Side-chain changes in an antibody Fv designed against PqqD

The target is the pyrroloquinoline quinone biosynthesis peptide chaperone PqqD from Alphaproteobacteria.

Target sequence: MTAQAPIGSDSKPRLPRGVRLKYDETRGEWLLLAPERVIKLDSIAVEILKRCDGNAGFDAIVDDLVAQFSAERGRVETDVRALLGELAAKRMVDL

Starting heavy (HC) and light (LC) chains, each numbered sequentially: VH: EVQLQESGPSLVKPSQTLSLTCSVTGDSIILAGQSWIRKFPGNKLEYMGYIRLFSPPKYHPSLKSRISITRDTSKNQYYLQLNSVTTEDTATYYCASNDSYVWGAGTTVTVSS VL: DIVLTQSPATLSVTPGDSVSLSCRASQSIGNKLHWYQQKSHESPRLLIKYAAKLESGIPSRFSGSGSGTDFTLSINSVETEDFGMYFCQQSKGEIYTFGGGTKLEIK

Here is the predicted structure of the unmutated complex.
Amino acid sequence: MTAQAPIGSDSKPRLPRGVRLKYDETRGEWLLLAPERVIKLDSIAVEILKRCDGNAGFDAIVDDLVAQFSAERGRVETDVRALLGELAAKRMVDL
Amino acid sequence: EVQLQESGPSLVKPSQTLSLTCSVTGDSIILAGQSWIRKFPGNKLEYMGYIRLFSPPKYHPSLKSRISITRDTSKNQYYLQLNSVTTEDTATYYCASNDSYVWGAGTTVTVSS
Amino acid sequence: DIVLTQSPATLSVTPGDSVSLSCRASQSIGNKLHWYQQKSHESPRLLIKYAAKLESGIPSRFSGSGSGTDFTLSINSVETEDFGMYFCQQSKGEIYTFGGGTKLEIK
């Protein structure tokens, strides 16, 4: 299997039906919930997924995160691409 | 569900580089931060450093001149290199996931001539 | 460097006793204090995160309290499986640190 499909600059990532973010107040942690899986997420991973609303393009998501975290764009783009690619392969993100 | 396993040499000579691999199953390492921690003889724990999204790795100040933490998401592995080891680096080394709080089984490394 | 001081170093008890373990931080860390248990020949296991939040699967006889600089792990009615090492760890600083540990042993 290839590592991941290219994500076009105008791709508009979204969480598919049945997949959602949830904050667990009791345990103080963020979860990505899907019909067959529960994944505990790093807080930065949560910020990526909050922007996956089906309206924002890939480059716009990266630009917004670069601004929010004052981070190097190349690193942000690489990490967002890897995260979305991994979740798309698991059908937890639509690209 | 997340499982971590350390691998690497059990014996390293002084002045050499210690290189360890953490292999992760269950979830992709891009989804969470990853750490290296070591336990010295006498039960003292030291948080060596971690790697997470968007930023360079963070290292314990006493180690930052000789430590490197890197990862390869395609292999779902992350790595520790510790240069110029001395007998004081003899310890059990653990990898751990920051967000699931799961640790590997640990690997004991002895630094000796 | 945020130093965590755990006391006592060793606590000898009989099963059924209730105990408290102390962890003090050299500066305020809010609620960013976590408790781990490590039994002989095992990896550390998270018990409590963020001072008081019990991790899934941990028995309710464990509880945590405190904020700022003073934190307590309490075990109500110690069971034989509870003997081992207990460590606190802070996540406020840029780099995390551990306390020196408390050994809980059978009297």

All structures and binding outcomes described here are computational predictions, and none has been measured experimentally.

1. Where HC p.Leu31Phe + p.Gly33Ser + p.Ser55Val is made, the binder's predicted affinity climbs. HC Phe31 keeps the leucine's backbone hydrogen bond with target Asp42 and its contacts with target Ile39, Leu41, Leu83 and Leu87, and also reaches Glu86 and Lys90. HC positions 33 and 55 only graze the target before and after, so fuller coverage by the ring is a plausible cause, though it is not isolated. This mutant becomes the incumbent, the design on which further changes are made.

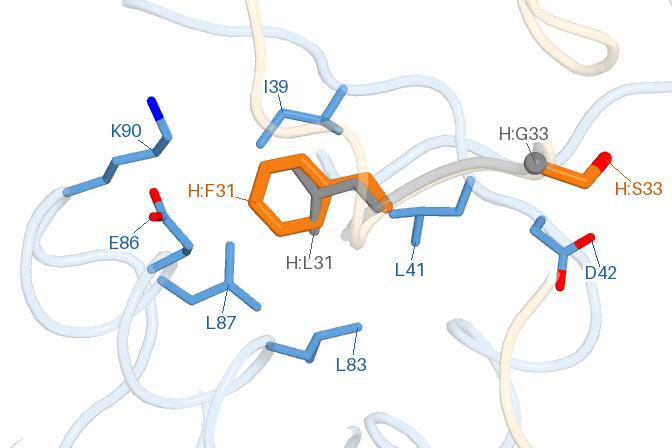
HC p.Leu31Phe + p.Gly33Ser, with old side chains in gray, new ones in orange and target residues, including Ile39, Asp42 and Leu87, in blue. Each close-up shows one of several predicted models, with close polar atoms joined by dashes; some don't hold up in repeat predictions, and the text doesn't count them.

2. With HC p.Phe31Ile + p.Arg52Phe + LC p.Ser56Gly, the modelled complex seems far more loosely bound. HC Ile31 loses target Ile39, Leu41 and Leu83 and the backbone bond with Asp42. Uncharged HC Phe52 cannot reproduce the arginine's salt bridge to target Asp42 or its hydrogen bond to Ser43. LC Ser56 has little contact to lose, which points to the HC changes.

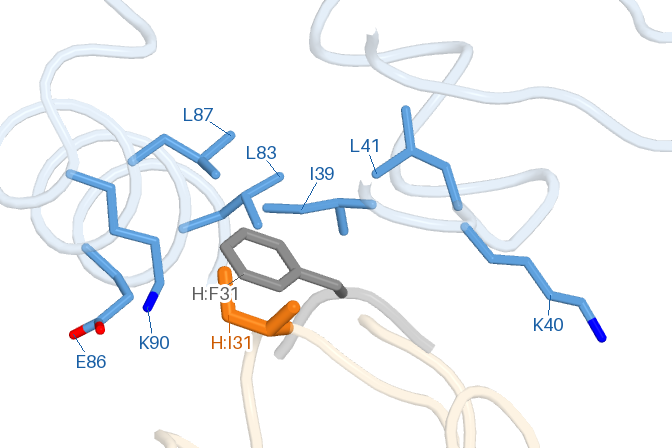
HC p.Phe31Ile beside target Ile39, Leu41, Leu83 and Leu87.

3. HC p.Pro57Ala is likely a setback for predicted binding. Neither residue makes steady contact with the target, but elsewhere HC Phe54 trades target Val80 for Arg75, and LC Lys49 loses its hydrogen bond to target Arg27. Proline may help shape the loop, although the contacts offer no direct explanation.

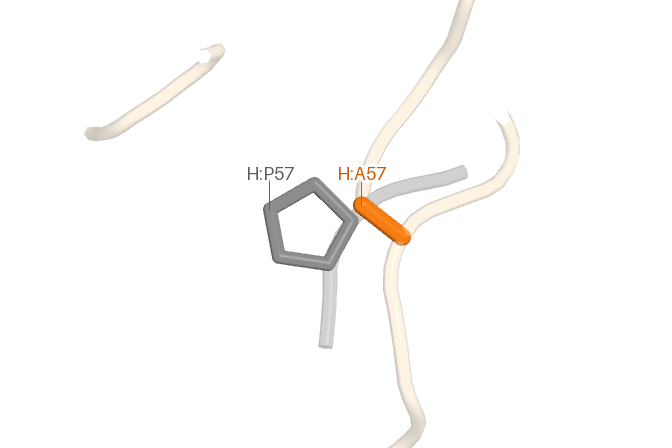
HC p.Pro57Ala, with no target residue near enough to draw.

4. If the binder takes on HC p.Arg52Val + p.Leu53Ser + p.Val55Gly, its engagement with the target is expected to be severely impaired. The mutant cannot be placed reliably, so its contacts are unknown. It gives up the charge that pairs with target Asp42 and the leucine lying against target Ile44, Ala45 and Asp79, plausibly removing polar and hydrophobic support together.

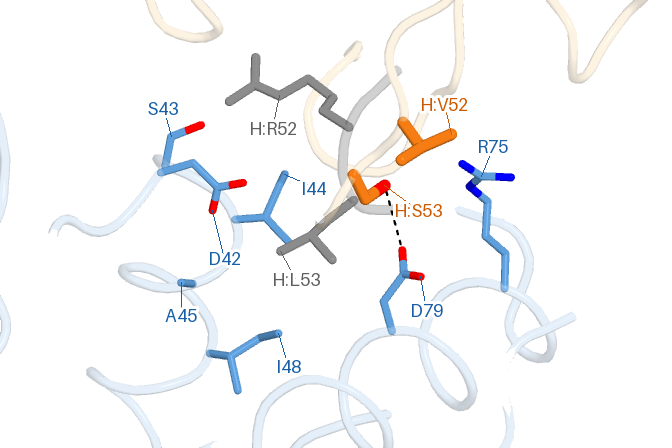
HC p.Arg52Val + p.Leu53Ser, with target Asp42, Ile44, Ala45 and Asp79.

5. Of the incumbent and the HC p.Phe54Ile mutant, neither is predicted to be the better binder. Isoleucine keeps target Ile44, Ile48, Phe69 and Val76 and the backbone hydrogen bond to Asp79, but no longer reaches Leu65 or Val80. Neighbouring HC Val55 settles against target Ile44 and Phe69, perhaps compensating. The incumbent stays.

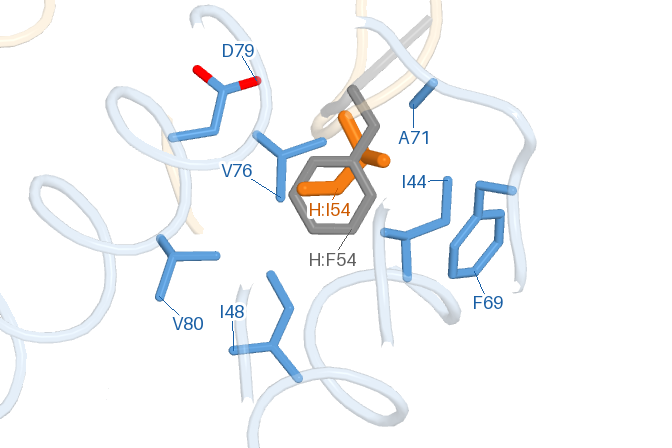
HC p.Phe54Ile among target Ile44, Ile48, Phe69 and Val76.

6. The HC p.Asp27Ile + p.Phe54Trp + p.Pro56Asp + p.Asp99Trp mutant is computed to bind less tightly than the incumbent. HC Trp54 gains target Ala71 and Arg75 but loses Val80, HC Asp56 forms a salt bridge with target Arg75, and HC Trp99 bonds to the backbone of target Lys40. HC Ile27 makes no lasting contact, and HC Ile30 loses target Glu86. With so many apparent gains, the contacts do not explain the decline.

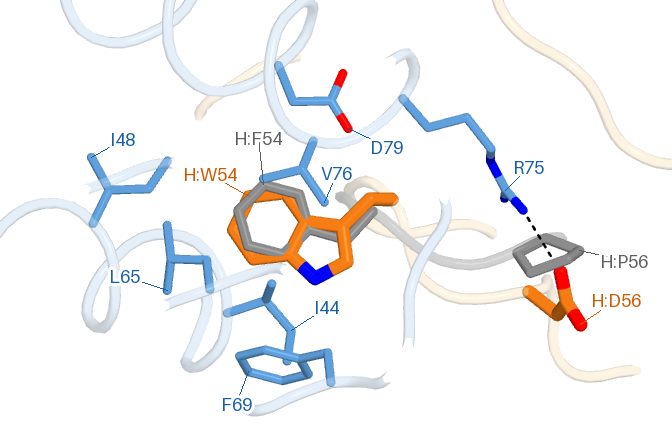
HC p.Phe54Trp + p.Pro56Asp near target Ile44, Phe69, Arg75 and Asp79.

7. Where HC p.Ser28Ala + p.Ile30Val + p.Ala32Gln + p.Phe54Ile is made, computed affinity rises. HC Ala28 and Val30 keep their predecessors' contacts around target Glu86, while HC Gln32 only brushes target Lys40 and Asp42. HC Ser33 gains a hydrogen bond to target Asp42, and HC Leu53 exchanges target Ile44 for Leu83. HC Ile54 sheds the same contacts as when it proves neutral alone, so the benefit probably involves the other changes. All four are carried forward.

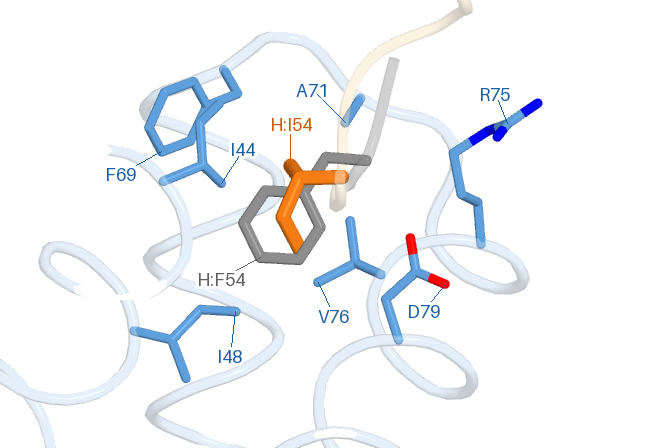
HC p.Phe54Ile, with target Ile44, Phe69, Val76 and Asp79.

8. With HC p.Ala28Lys + p.Leu53Tyr + p.Val55Trp + p.Asp99Lys, the predicted complex seems much more loosely bound. No dependable binding geometry emerges. In the incumbent, HC Leu53 rests against target Ala45, Asp79 and Leu83, and HC Val55 against target Ile44 and Phe69. Large aromatic rings may crowd these sites, but the lysines could also be responsible.

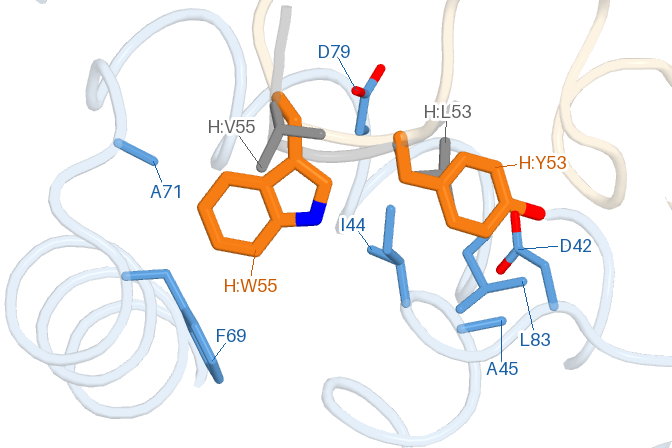
HC p.Leu53Tyr + p.Val55Trp, with target Ile44, Phe69, Asp79 and Leu83.

9. HC p.Ser33Gly + p.Leu53Phe + p.Ser100Glu is predicted to be a large setback. HC Gly33 lacks the hydroxyl of serine and loses the hydrogen bond to target Asp42, while HC Phe53 keeps target Asp79 and Leu83 but loses Ala45. New salt bridges, from HC Glu100 to target Lys40 and from HC Asp27 to target Lys90, do not rescue the mutant. A ring may again fit poorly at HC position 53.

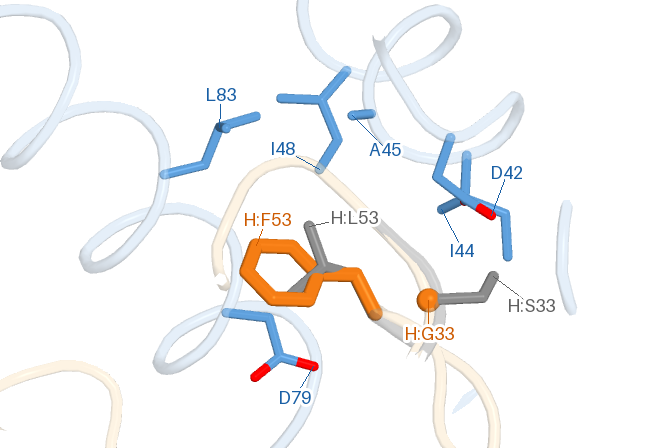
HC p.Ser33Gly + p.Leu53Phe near target Asp42, Ala45, Asp79 and Leu83.

10. If the binder takes on HC p.Phe31Leu + p.Arg52Tyr + p.Val55Ala + p.Asp99Ser, its modelled engagement is greatly impaired. HC Leu31 holds only target Glu86, Leu87 and Lys90, and HC Tyr52 touches target Asp42 without pairing with its charge. That aspartate also loses its hydrogen bonds with HC positions 31 and 33. HC Ala55 and Ser99 scarcely reach the target. As in mutant 2, the decline accompanies a breakdown of bonding around target Asp42.

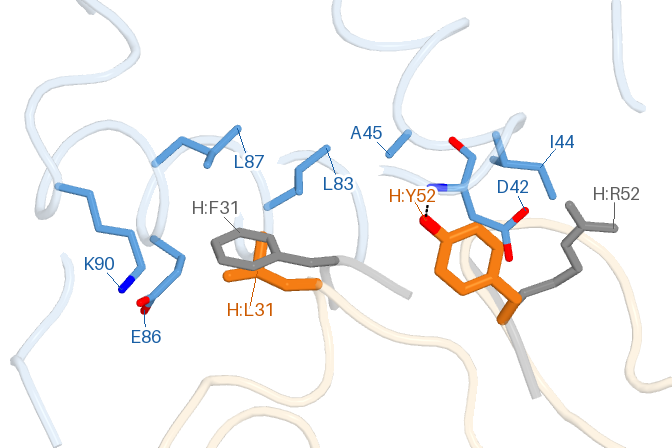
HC p.Phe31Leu + p.Arg52Tyr, with target Asp42, Ile44, Glu86 and Leu87.

11. Between the incumbent and the HC p.Ile54Val mutant, the prediction favors neither. Valine gives up target Ile48 and Val76 but retains Ile44, Phe69 and the backbone bond to Asp79. Partial coverage of this hydrophobic patch appears sufficient. The incumbent keeps its isoleucine.

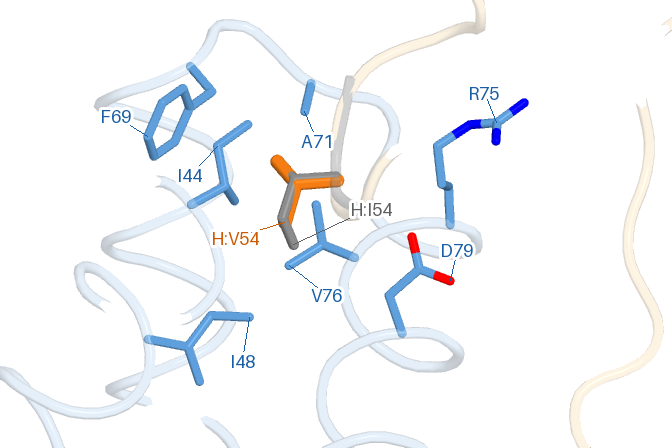
HC p.Ile54Val among target Ile44, Ile48, Phe69 and Val76.

12. The HC p.Gln34Trp mutant is predicted to bind more tightly than the incumbent, and replaces it. Neither side chain has a steady target contact. Nearby, HC Gln32 gains a hydrogen bond to the backbone of target Lys40, while HC Ser33 trades its hydrogen bond with target Asp42 for simple packing. The benefit belongs to this single change but seems indirect, perhaps because tryptophan braces the loop from within the antibody.

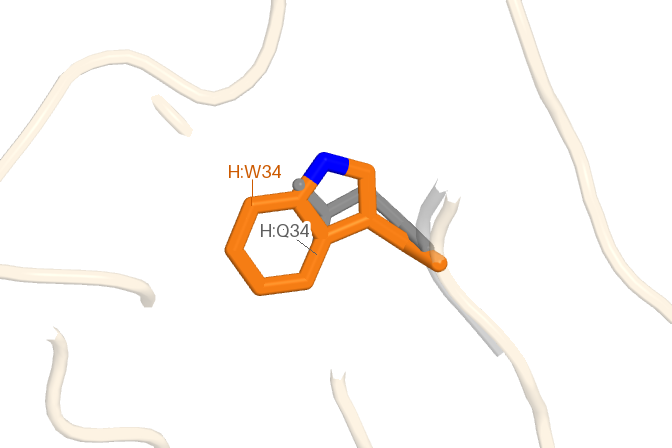
HC p.Gln34Trp, with no target residue within drawing range.

13. Where HC p.Phe31Tyr + p.Gln32Glu + p.Arg52His + LC p.Glu55Val is made, predicted affinity slips. HC Tyr31 preserves the phenylalanine's contacts except target Lys90, and LC position 55 is peripheral throughout. HC His52 still meets target Ile44 but loses the bonds to Asp42 and Ser43. HC Glu32 loses the bond to target Lys40 and brings negative charge toward Asp42. These polar losses are the likelier cause.

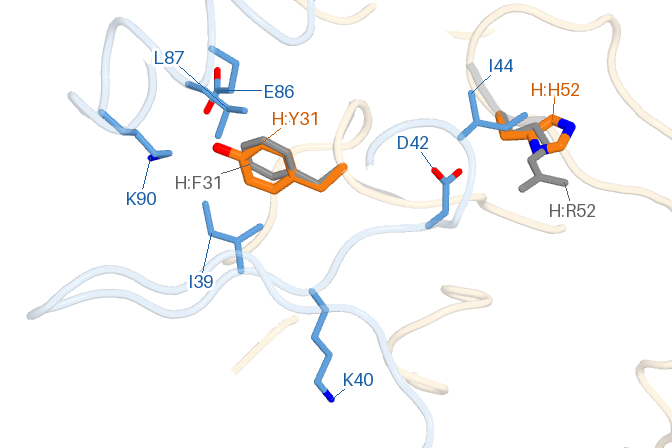
HC p.Phe31Tyr + p.Arg52His near target Ile39, Asp42, Ile44 and Lys90.

14. With HC p.Val55Met + p.Pro57Tyr + p.Asp99Tyr + LC p.Lys53Ile, the computed complex seems far more loosely bound. The new HC residues keep much the same partners, although HC Gln32 loses its bond to target Lys40 and HC Leu53 leaves target Leu83. LC Ile53 forfeits the lysine's hydrogen bond to the backbone of target Glu25 and its packing along Thr26, Arg27 and Gly28. Releasing that loop may contribute, as may replacing HC Pro57.

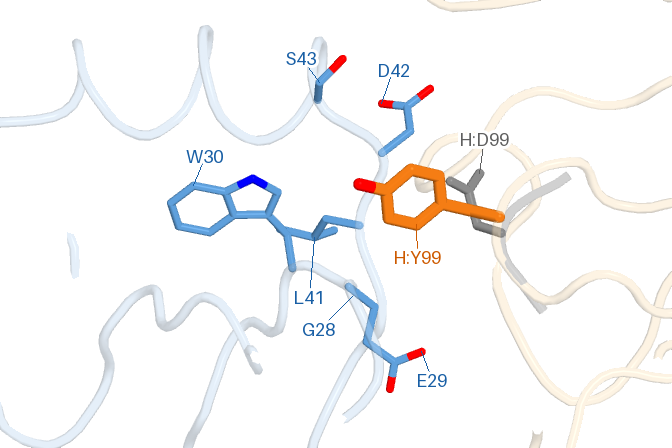
HC p.Asp99Tyr beside target Leu41, Asp42 and Ser43.

15. HC p.Pro56Leu is likely a wash for predicted binding. Both residues merely skim target Arg75. That arginine gains backbone hydrogen bonds with HC Ile54 and Val55 but also lies close to the like charge of HC Arg71, and the effects may cancel. The change is not kept.

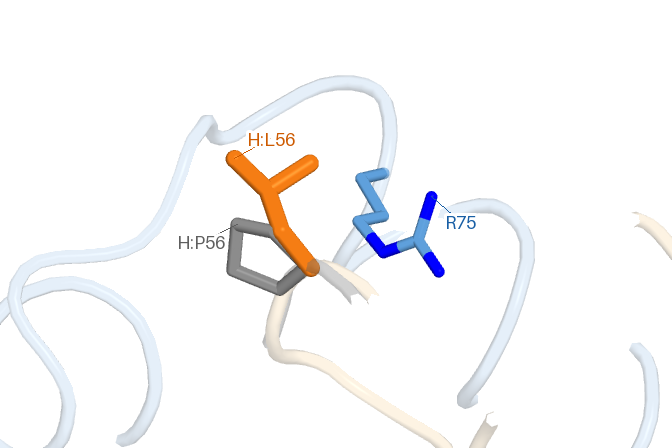
HC p.Pro56Leu beside target Arg75.

16. If the binder takes on HC p.Phe31Leu + p.Arg52Asn + p.Pro57Asp + p.Asp99Val, its engagement is expected to be impaired. HC Leu31 loses target Leu41, Lys90 and the backbone bond with Asp42, and the short, neutral HC Asn52 abandons that same aspartate. HC Asp57 pairs with target Arg75 and HC Val99 removes a like charge beside target Asp42, but these gains apparently fall short.

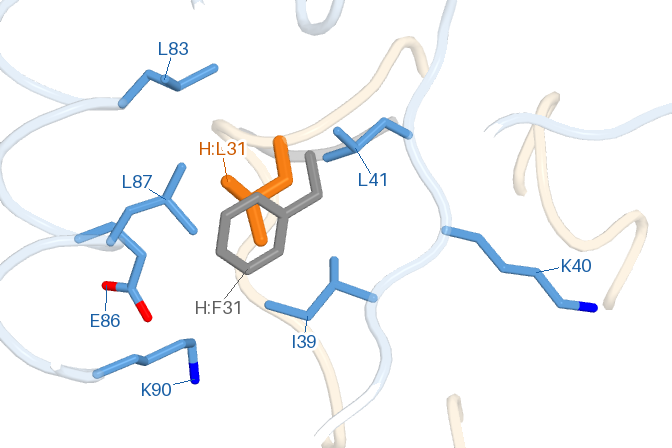
HC p.Phe31Leu, with target Ile39, Leu41, Leu83 and Lys90.

17. Of the incumbent and the HC p.Asp27Ser + p.Phe31Arg + p.Ile54Ala mutant, the better predicted binder is the incumbent. HC Arg31 forms a salt bridge with target Glu86, but loses Leu83, Leu87 and Lys90 and approaches the positive Arg37. HC Ala54 retains only its backbone bond to target Asp79, and HC Asp27 has little contact to lose. Reduced hydrophobic packing at either site could explain the result.

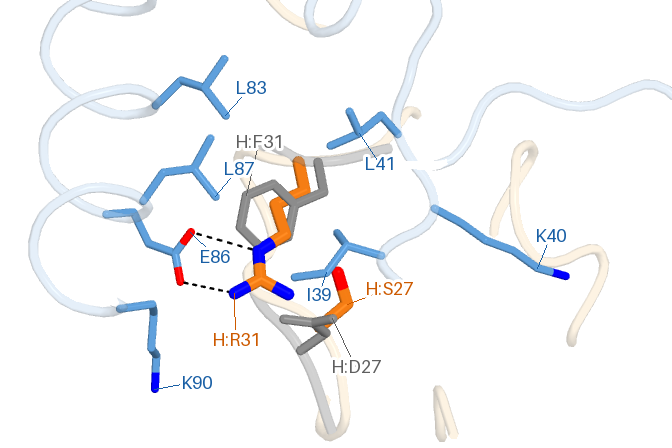
HC p.Asp27Ser + p.Phe31Arg near target Ile39, Leu41, Glu86 and Leu87.

The best design overall is mutant 12, which has a confidently modelled interface and is predicted to bind far better than the starting design. It carries HC p.Ser28Ala + p.Ile30Val + p.Leu31Phe + p.Ala32Gln + p.Gly33Ser + p.Gln34Trp + p.Phe54Ile + p.Ser55Val, with LC unchanged.

Final sequences: VH: EVQLQESGPSLVKPSQTLSLTCSVTGDAIVFQSWSWIRKFPGNKLEYMGYIRLIVPPKYHPSLKSRISITRDTSKNQYYLQLNSVTTEDTATYYCASNDSYVWGAGTTVTVSS VL: DIVLTQSPATLSVTPGDSVSLSCRASQSIGNKLHWYQQKSHESPRLLIKYAAKLESGIPSRFSGSGSGTDFTLSINSVETEDFGMYFCQQSKGEIYTFGGGTKLEIK

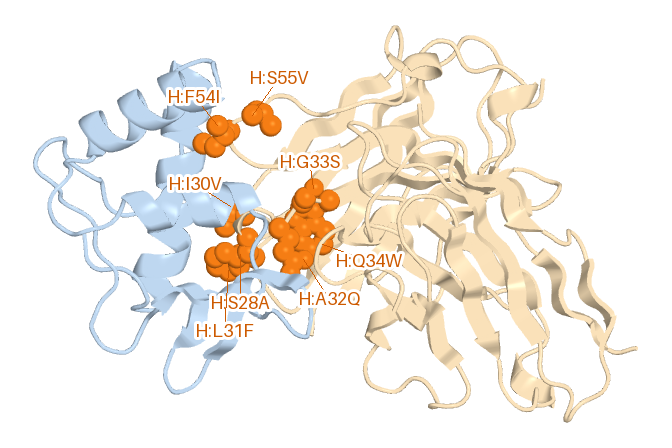
The whole final complex, with the target in pale blue, the binder in pale orange and side chains that differ from the start as orange spheres.

The predictions favor a binder that covers two hydrophobic patches and secures target Asp42. At the patch formed by target Ile39, Leu41, Leu83 and Leu87, the preferred designs place HC Phe31, whose backbone also bonds with Asp42. At the patch around target Ile44 and Phe69, HC position 54 accepts phenylalanine, isoleucine or valine, flanked by HC Leu53 and Val55. HC Arg52 supplies the long, positive side chain that pairs with target Asp42. At the edges, HC Arg71 pairs with target Asp79, LC Lys49 pairs with target Glu29, and LC Lys53 holds the target loop beginning at Glu25. Single changes also favor HC Trp34 and Pro57, presumably as loop supports.

The predictions disfavor mutants that replace HC Phe31, Arg52 or Leu53, although these changes always come with others and their separate costs are uncertain. Added salt bridges do not redeem such mutants, and no mutant replacing HC Asp99 improves on the incumbent, despite that residue's like charge beside target Asp42. Sacrificing the central packing or the bonds to Asp42 for peripheral charge pairs therefore appears to be a poor trade.